Substitutions in an antibody against a Candidatus Accumulibacter protein

Our target is a polyhydroxyalkanoic acid system family protein from Candidatus Accumulibacter, with this sequence: MSEIIIRRRHDKSLAEARTAAEHMAGELQEEFGLDYAWDGNRMRFKRPGVTGELTLDEKEVSLSIRLGLLLFAVKPAIERAAHRYFDENFPV

Here is the starting antibody Fv, numbered sequentially along each chain: VH: EVQLLESGGGLEQPGGSLRLSCVVSGFTFSDLDLNWVRQAPGKGLEWVAIINDDDTFIYHADSVKGRFTISRDDSKNTLFLQMNNLRAEDTAVYYCTTAPFDLDPGELDFWGQGTLVTVSS VL: DIVMTQSPLSLPVSPGEPASISCRSTQSLVFHGILLLDWYLQKPGQSPQLLIYLASNRASGVPDRFSGSGSGTYFTLKISRVEAEDFGVYYCVQSYNYIYTFGQGTKLEIK

In silico complex, binder last:
Amino acid sequence: MSEIIIRRRHDKSLAEARTAAEHMAGELQEEFGLDYAWDGNRMRFKRPGVTGELTLDEKEVSLSIRLGLLLFAVKPAIERAAHRYFDENFPV
Amino acid sequence: EVQLLESGGGLEQPGGSLRLSCVVSGFTFSDLDLNWVRQAPGKGLEWVAIINDDDTFIYHADSVKGRFTISRDDSKNTLFLQMNNLRAEDTAVYYCTTAPFDLDPGELDFWGQGTLVTVSS
Amino acid sequence: DIVMTQSPLSLPVSPGEPASISCRSTQSLVFHGILLLDWYLQKPGQSPQLLIYLASNRASGVPDRFSGSGSGTYFTLKISRVEAEDFGVYYCVQSYNYIYTFGQGTKLEIK
Repeated sequence: MSEIIIRRRHDKSLAEARTAAEHMAGELQEEFGLDYAWDGNRMRFKRPGVTGELTLDEKEVSLSIRLGLLLFAVKPAIERAAHRYFDENFPV
Repeated sequence: EVQLLESGGGLEQPGGSLRLSCVVSGFTFSDLDLNWVRQAPGKGLEWVAIINDDDTFIYHADSVKGRFTISRDDSKNTLFLQMNNLRAEDTAVYYCTTAPFDLDPGELDFWGQGTLVTVSS
Repeated sequence: DIVMTQSPLSLPVSPGEPASISCRSTQSLVFHGILLLDWYLQKPGQSPQLLIYLASNRASGVPDRFSGSGSGTYFTLKISRVEAEDFGVYYCVQSYNYIYTFGQGTKLEIK
């Protein structure tokens, strides 16, 4: 099992943070085919062999992506993209 | 031991309805992505629908979309397929399966024995 | 939907002979270097069972006479020496997206 975890504080309103999360989800969908759905303040990502979760509150955003064992070769690409999209949408 | 047991098949008229059930034992049901796959007599396999472990992702094949609904009840360890507006081409053996379309095949390639649905006038 | 086309649809073989089955997809099944194509065997009167995953990996308990290979849209399953327990119907299936699709099946049968 492989896991990518990114956590960051943000200064956006919750509405702005949701919009940024949706933009990031769109980028992940284009590059890796991850579908997303909201469940309250939690966004879930899914495709065959990859699951993920983004959680939002007023102060923080965190992203967790889990890869099936047989997709370990894809991990560096997803991790690099996740960090890039996270930095673009939730800048320090 | 993991077991999947389908039920609810039978004979129905075109336009009718049936509900299939699949009871799962020997594994933590709430951890499973679950599928229906069907096979018409003498024909090949056709995937019908999937529901993920927490109901956030549900997909149906185009051939059944709008007529069939996959659902689950974790308190009963049971997967369902509600089949409305049945057609003759829906005649098949219906399997429930954990088949590892999610790329973790060593743990999750379990199939039921199937339940027969026959749709004829 | 991604359409999977198998060839041949029927393959008569004598025990001890090799067999080869192909599967073609209408789009690439490559996901960042991984081939998202599986093979199943359905023996007479049984439910399907996983044989090969990710184009070339044998499932647990599958003998090494089975091998899989492929490129982005064309995949091959080979049996080096067919044995009595190998007869049945072979299916490829793509797992590139959630609308999973099977090939039509190849019936491996006694010549």

None of these binders has been made or tested, so every structure and outcome is a prediction.

We begin with heavy D102→F in CDR-H3, where the aspartate just grazes target P48 and G49. Swapped into the starting design, our first baseline, this substitution is predicted to impair binding severely. The variant has no reliable pose, so we cannot read its contacts. Perhaps a phenyl ring is too bulky to sit so close to this target loop. We keep the aspartate.

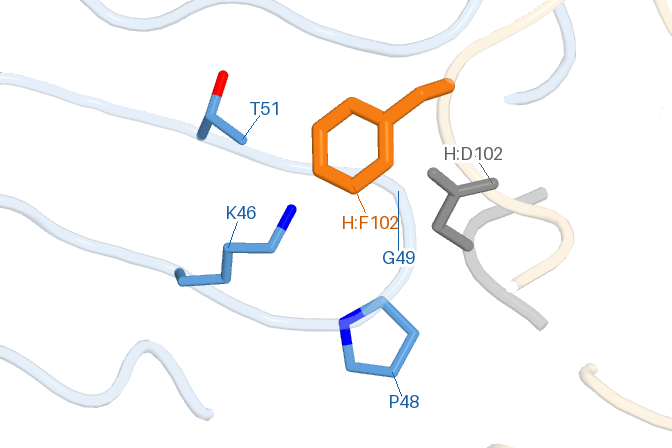
Heavy D102→F is laid onto the baseline pose, with the old side chain in gray, the new one in orange, and target K46, P48, G49 and T51 in blue. In every panel, a dashed line is a polar contact in that particular model; a bond that most other predictions lack is treated as absent in the text.

Next is heavy D33→T in CDR-H1, where the aspartate forms a salt bridge with target K46. The prediction is impaired binding, and the baseline stays. This variant cannot be placed on the target with confidence either. The likely cost is the charge, since neutral threonine cannot form an ion pair with the lysine.

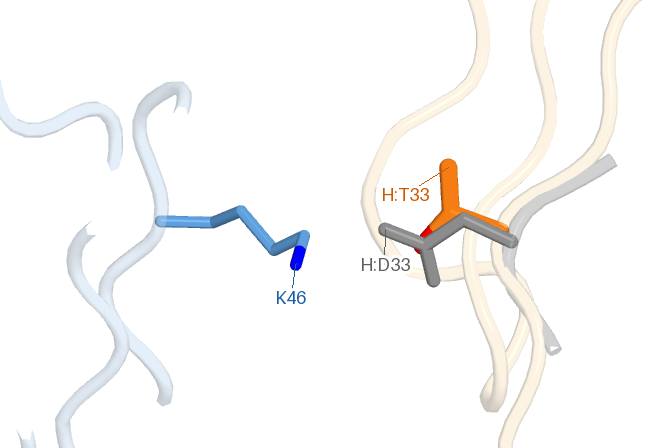
Heavy D33→T is laid onto the baseline pose beside target K46.

Now take light H32→F in CDR-L1. The histidine hydrogen-bonds to the backbone of target E31 and rests against target F32 and V74. This variant is a stronger predicted binder than the baseline, so we carry it forward. Phenylalanine gives up the hydrogen bond, keeps both packing partners, and adds target A77, I78 and A81. Next door, light F31 trades target V74 for V50. Covering the nonpolar face of a helix is probably worth more here than the lost polar contact.

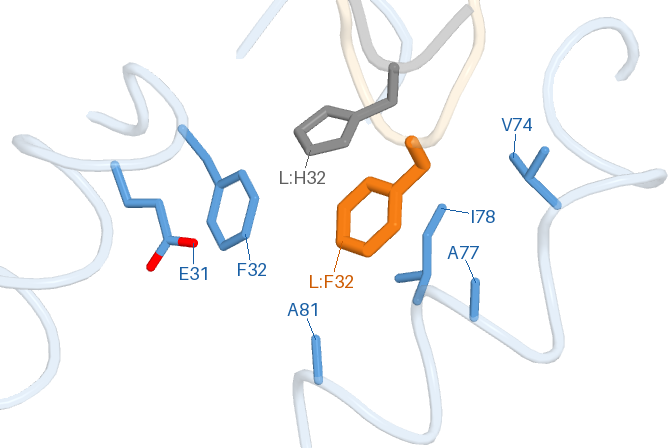
Light H32→F is shown with target E31, F32, V74, A77, I78 and A81.

In CDR-H2 we have heavy T56→I, at a threonine that lightly brushes target A37 and R44. On its own, this substitution may well tighten binding, according to the prediction, and it joins the baseline. Isoleucine still only skims those residues, along with target D39. Elsewhere, heavy F57 settles against target A37, and heavy L103 gains a backbone hydrogen bond with target L69. A more hydrophobic neighbour may help seat heavy F57, though such light contacts leave the cause uncertain.

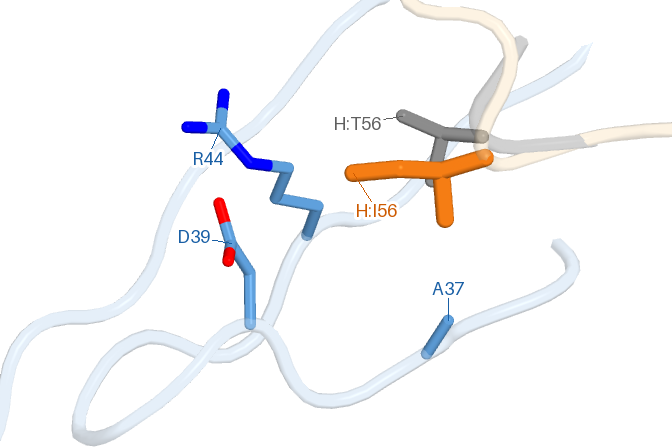
Heavy T56→I is shown with target A37, D39 and R44.

Light I99→N changes a CDR-L3 residue that has no lasting contact with the target. The asparagine form is predicted to perform on a par with the baseline. It makes no consistent contact either, which is presumably why the change in polarity matters so little. We keep the isoleucine.

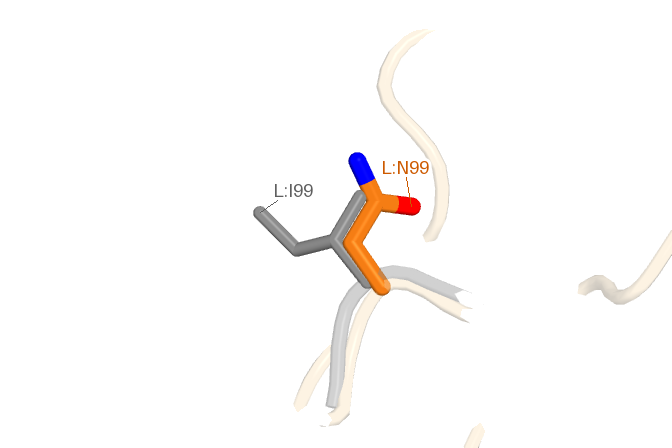
Light I99→N is shown with no target residue near enough to draw.

What about light I34→V in CDR-L1, where the isoleucine leans on target V74? Swapping in valine is expected to leave an equally good binder. The smaller side chain touches both target L71 and V74, so either branched hydrophobic residue seems able to cover this spot. The baseline is unchanged.

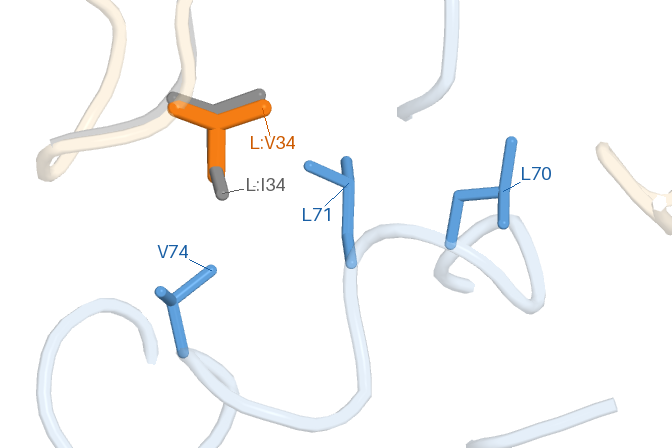
Light I34→V is shown with target L70, L71 and V74.

In the same loop comes light F31→H. This phenylalanine nestles among target F32, R47, V50 and L71. Placed in the baseline, histidine sharply weakens predicted binding, and we leave it behind. It stays against target R47 and hydrogen-bonds to that residue and to the backbone of target P48, but loses the hydrophobic partners. Among other shifts, light F32 slips off target A77. The new hydrogen bonds apparently cannot repay the loss of nonpolar packing.

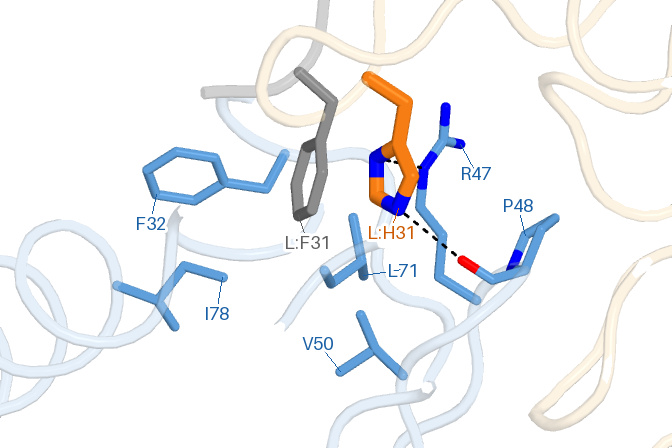
Light F31→H is shown with target F32, R47, P48, V50, L71 and I78.

We return to CDR-H2 for heavy I56→L, where the isoleucine makes glancing contact with target A37, D39 and R44. The computed result is essentially unaltered binding, so isoleucine stays. Leucine lies more firmly against target R44, and heavy D54 forms a salt bridge with that arginine. Taken with the threonine comparison, this suggests that hydrophobic character matters more here than where the side chain branches.

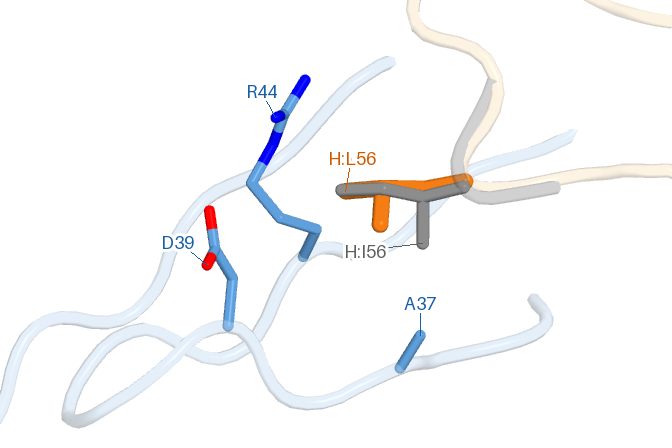
Heavy I56→L is shown with target A37, D39 and R44.

Light L36→I alters a CDR-L1 leucine that only just reaches target R47. This variant is about the same as the baseline in predicted binding, and we do not adopt it. Isoleucine likewise grazes the arginine, while heavy L103 and P105 lose contacts with target L69 at no evident cost. Probably neither isomer has much to offer the arginine's charged end.

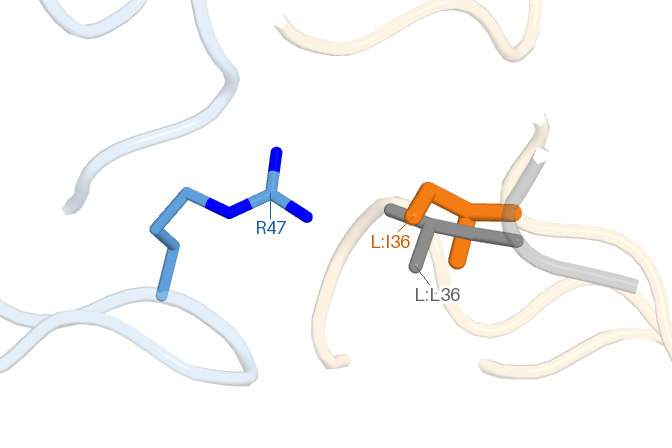
Light L36→I is shown beside target R47.

Now consider heavy F57→E in CDR-H2. The ring lies across two target strands, touching D35, Y36 and A37 on one and R44, F45 and K46 on the other. Taken alone, this variant may well bind far less tightly than the baseline, as modelled. Glutamate finds no stable contact, and the antibody takes a different pose. I would infer that the flat ring anchors the heavy chain, and that a carboxylate cannot stand in for it even with basic residues nearby. We keep the phenylalanine.

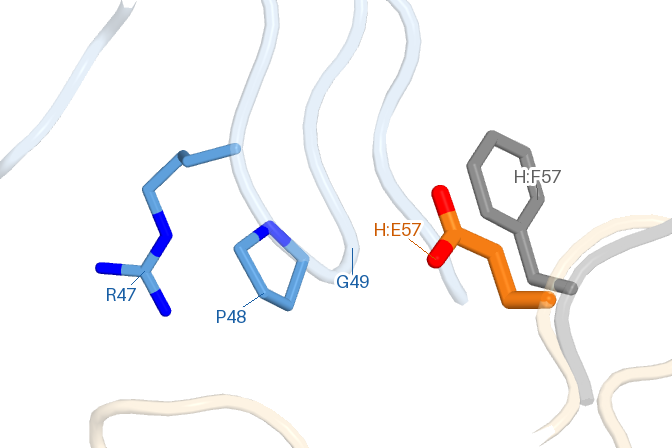
Heavy F57→E is shown with the baseline binder laid onto the variant's pose, near target R47, P48 and G49.

Light F32→Y adds a hydroxyl to the ring that touches target F32, V74, A77, I78 and A81. Against the target, the tyrosine form is predicted to perform worse than the baseline, so phenylalanine stays. Tyrosine gains a hydrogen bond to target E31 and keeps most of the packing, but loses target A81. A polar tip seems a poorer match for this nonpolar patch, even when it finds a partner.

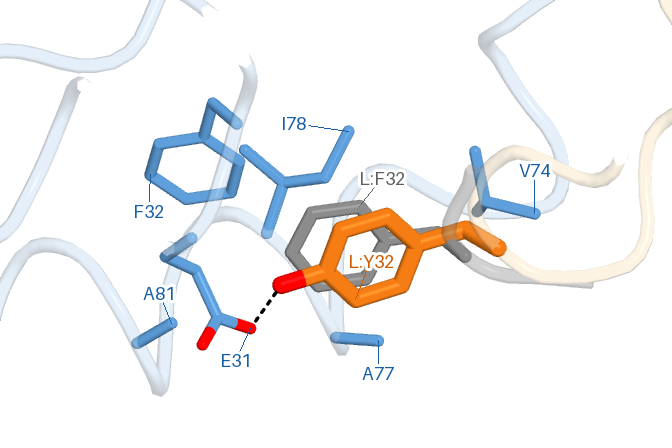
Light F32→Y is shown with target E31, F32, V74, A77, I78 and A81.

Light Y100→F takes the hydroxyl off a CDR-L3 tyrosine that brushes target P48. Making this swap is expected to leave the binder about as strong as before. Phenylalanine sits more closely on the proline, while heavy L103 and P105 lose contacts with target L69. The hydroxyl looks dispensable, but with nothing gained we retain the tyrosine.

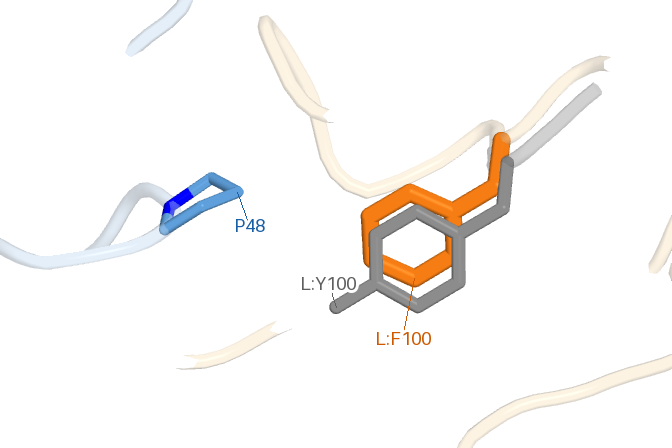
Light Y100→F is shown beside target P48.

With light F32→S we revisit the ring that lies against target F32, V74, A77, I78 and A81. Introduced into the baseline, serine greatly impairs predicted binding and is set aside. It reaches only target V74, and across the interface heavy Y59 and L103 lose contacts too. Histidine, tyrosine and serine all rank below phenylalanine here, which suggests that the site favors a side chain that is both large and nonpolar.

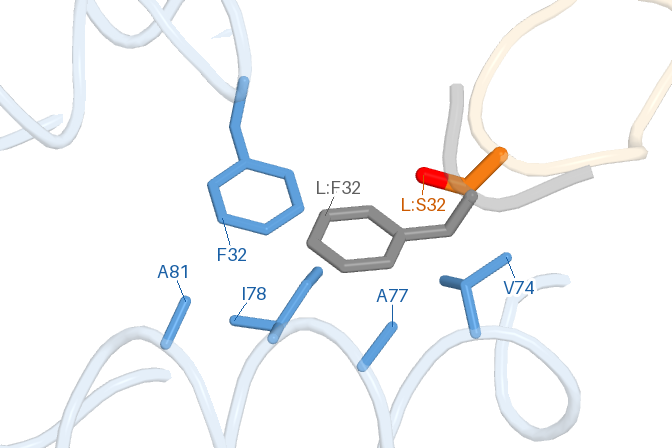
Light F32→S is shown with target F32, V74, A77, I78 and A81.

Heavy N52→T replaces a CDR-H2 asparagine that rests against target K46. The prediction comes back as little or no change in binding, and asparagine stays. Threonine holds the same contact, although heavy F57, L103 and P105 each lose some hold on the target. Either small polar residue appears adequate beside the lysine.

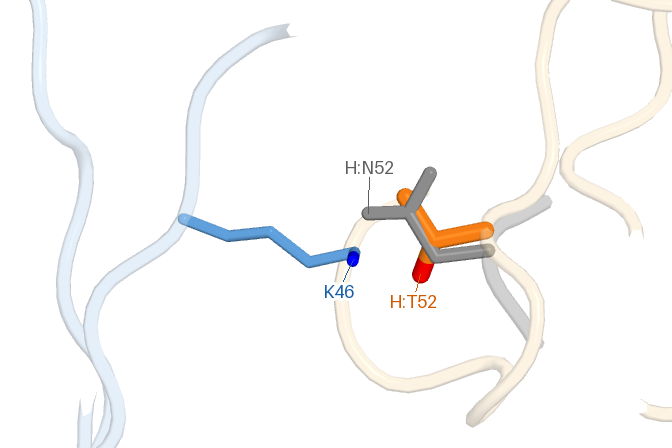
Heavy N52→T is shown beside target K46.

In CDR-L3 we have light Y96→K, at a tyrosine whose backbone hydrogen-bonds to target R47. This variant is a weaker predicted binder than the baseline, so we keep the tyrosine. Lysine loses that bond and only skims target E31, F32, G33, R47 and P48. Heavy L103 also lets go of target L70 and L71, while heavy F101 picks up target P48 and G49. The ring may help position the backbone, and a positive charge may be unwelcome near the arginine.

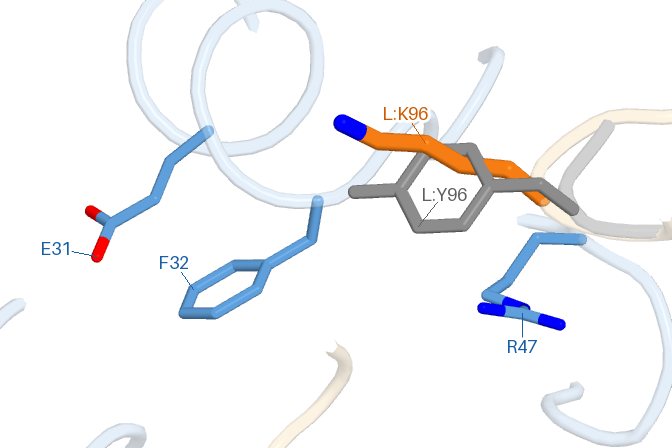
Light Y96→K is shown with target E31, F32 and R47.

Light L36→Q brings us back to the leucine that grazes target R47. The glutamine form is predicted to perform better than the baseline, and we carry it forward. Glutamine hydrogen-bonds to the arginine, which neither leucine nor isoleucine can do with its side chain, and that is the likely source of the gain. The salt bridge from heavy D54 to target R44 also appears, but it turns up in weaker variants too, so I would give it little credit.

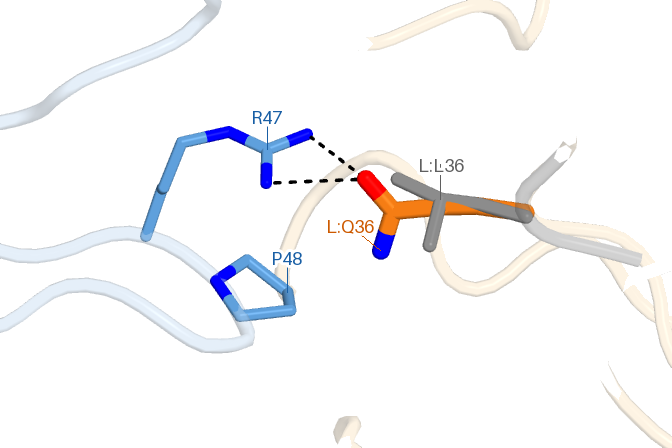
Light L36→Q is shown with target R47 and P48.

The best design overall therefore combines light H32→F, heavy T56→I and light L36→Q. It is predicted to bind far better than the starting antibody, and its interface is modelled with confidence.

Here is its sequence: VH: EVQLLESGGGLEQPGGSLRLSCVVSGFTFSDLDLNWVRQAPGKGLEWVAIINDDDIFIYHADSVKGRFTISRDDSKNTLFLQMNNLRAEDTAVYYCTTAPFDLDPGELDFWGQGTLVTVSS VL: DIVMTQSPLSLPVSPGEPASISCRSTQSLVFFGILQLDWYLQKPGQSPQLLIYLASNRASGVPDRFSGSGSGTYFTLKISRVEAEDFGVYYCVQSYNYIYTFGQGTKLEIK

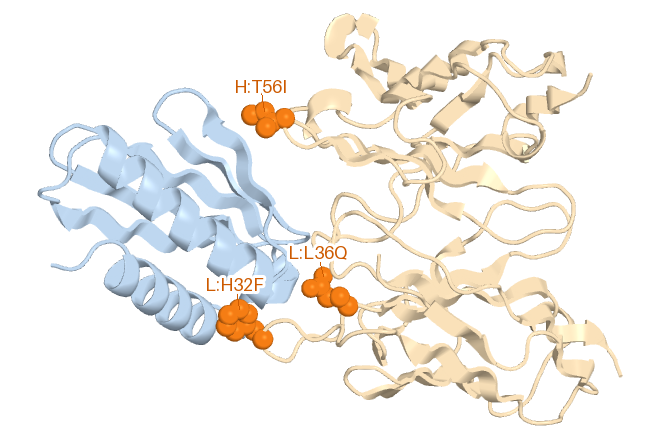
The whole final complex is shown with the target in pale blue, the binder in pale orange, and the side chains from light H32→F, heavy T56→I and light L36→Q as orange spheres.

So what does this target want from a binder? On the light chain, the predictions favor phenylalanine at both 31 and 32, covering the hydrophobic surface that runs from target F32, V50 and L71 to V74, A77, I78 and A81. Around target R47, they favor a neutral hydrogen-bonding partner, glutamine, at light 36, and tyrosine over lysine at light 96.

On the heavy chain, they favor phenylalanine at 57 across the target's strands, with isoleucine or leucine beside it at 56. They also favor keeping aspartate at heavy 33 to pair with target K46, and at heavy 102, where the final model shows a backbone hydrogen bond to target G49. Heavy 52 and light 34, 99 and 100 tolerate the substitutions we have seen, without benefit.

The predictions argue against polar or charged replacements for the three anchoring phenylalanines, even those that add a hydrogen bond. They also disfavor a bulky ring at heavy 102, losing the negative charge at heavy 33, and placing a lysine beside target R47.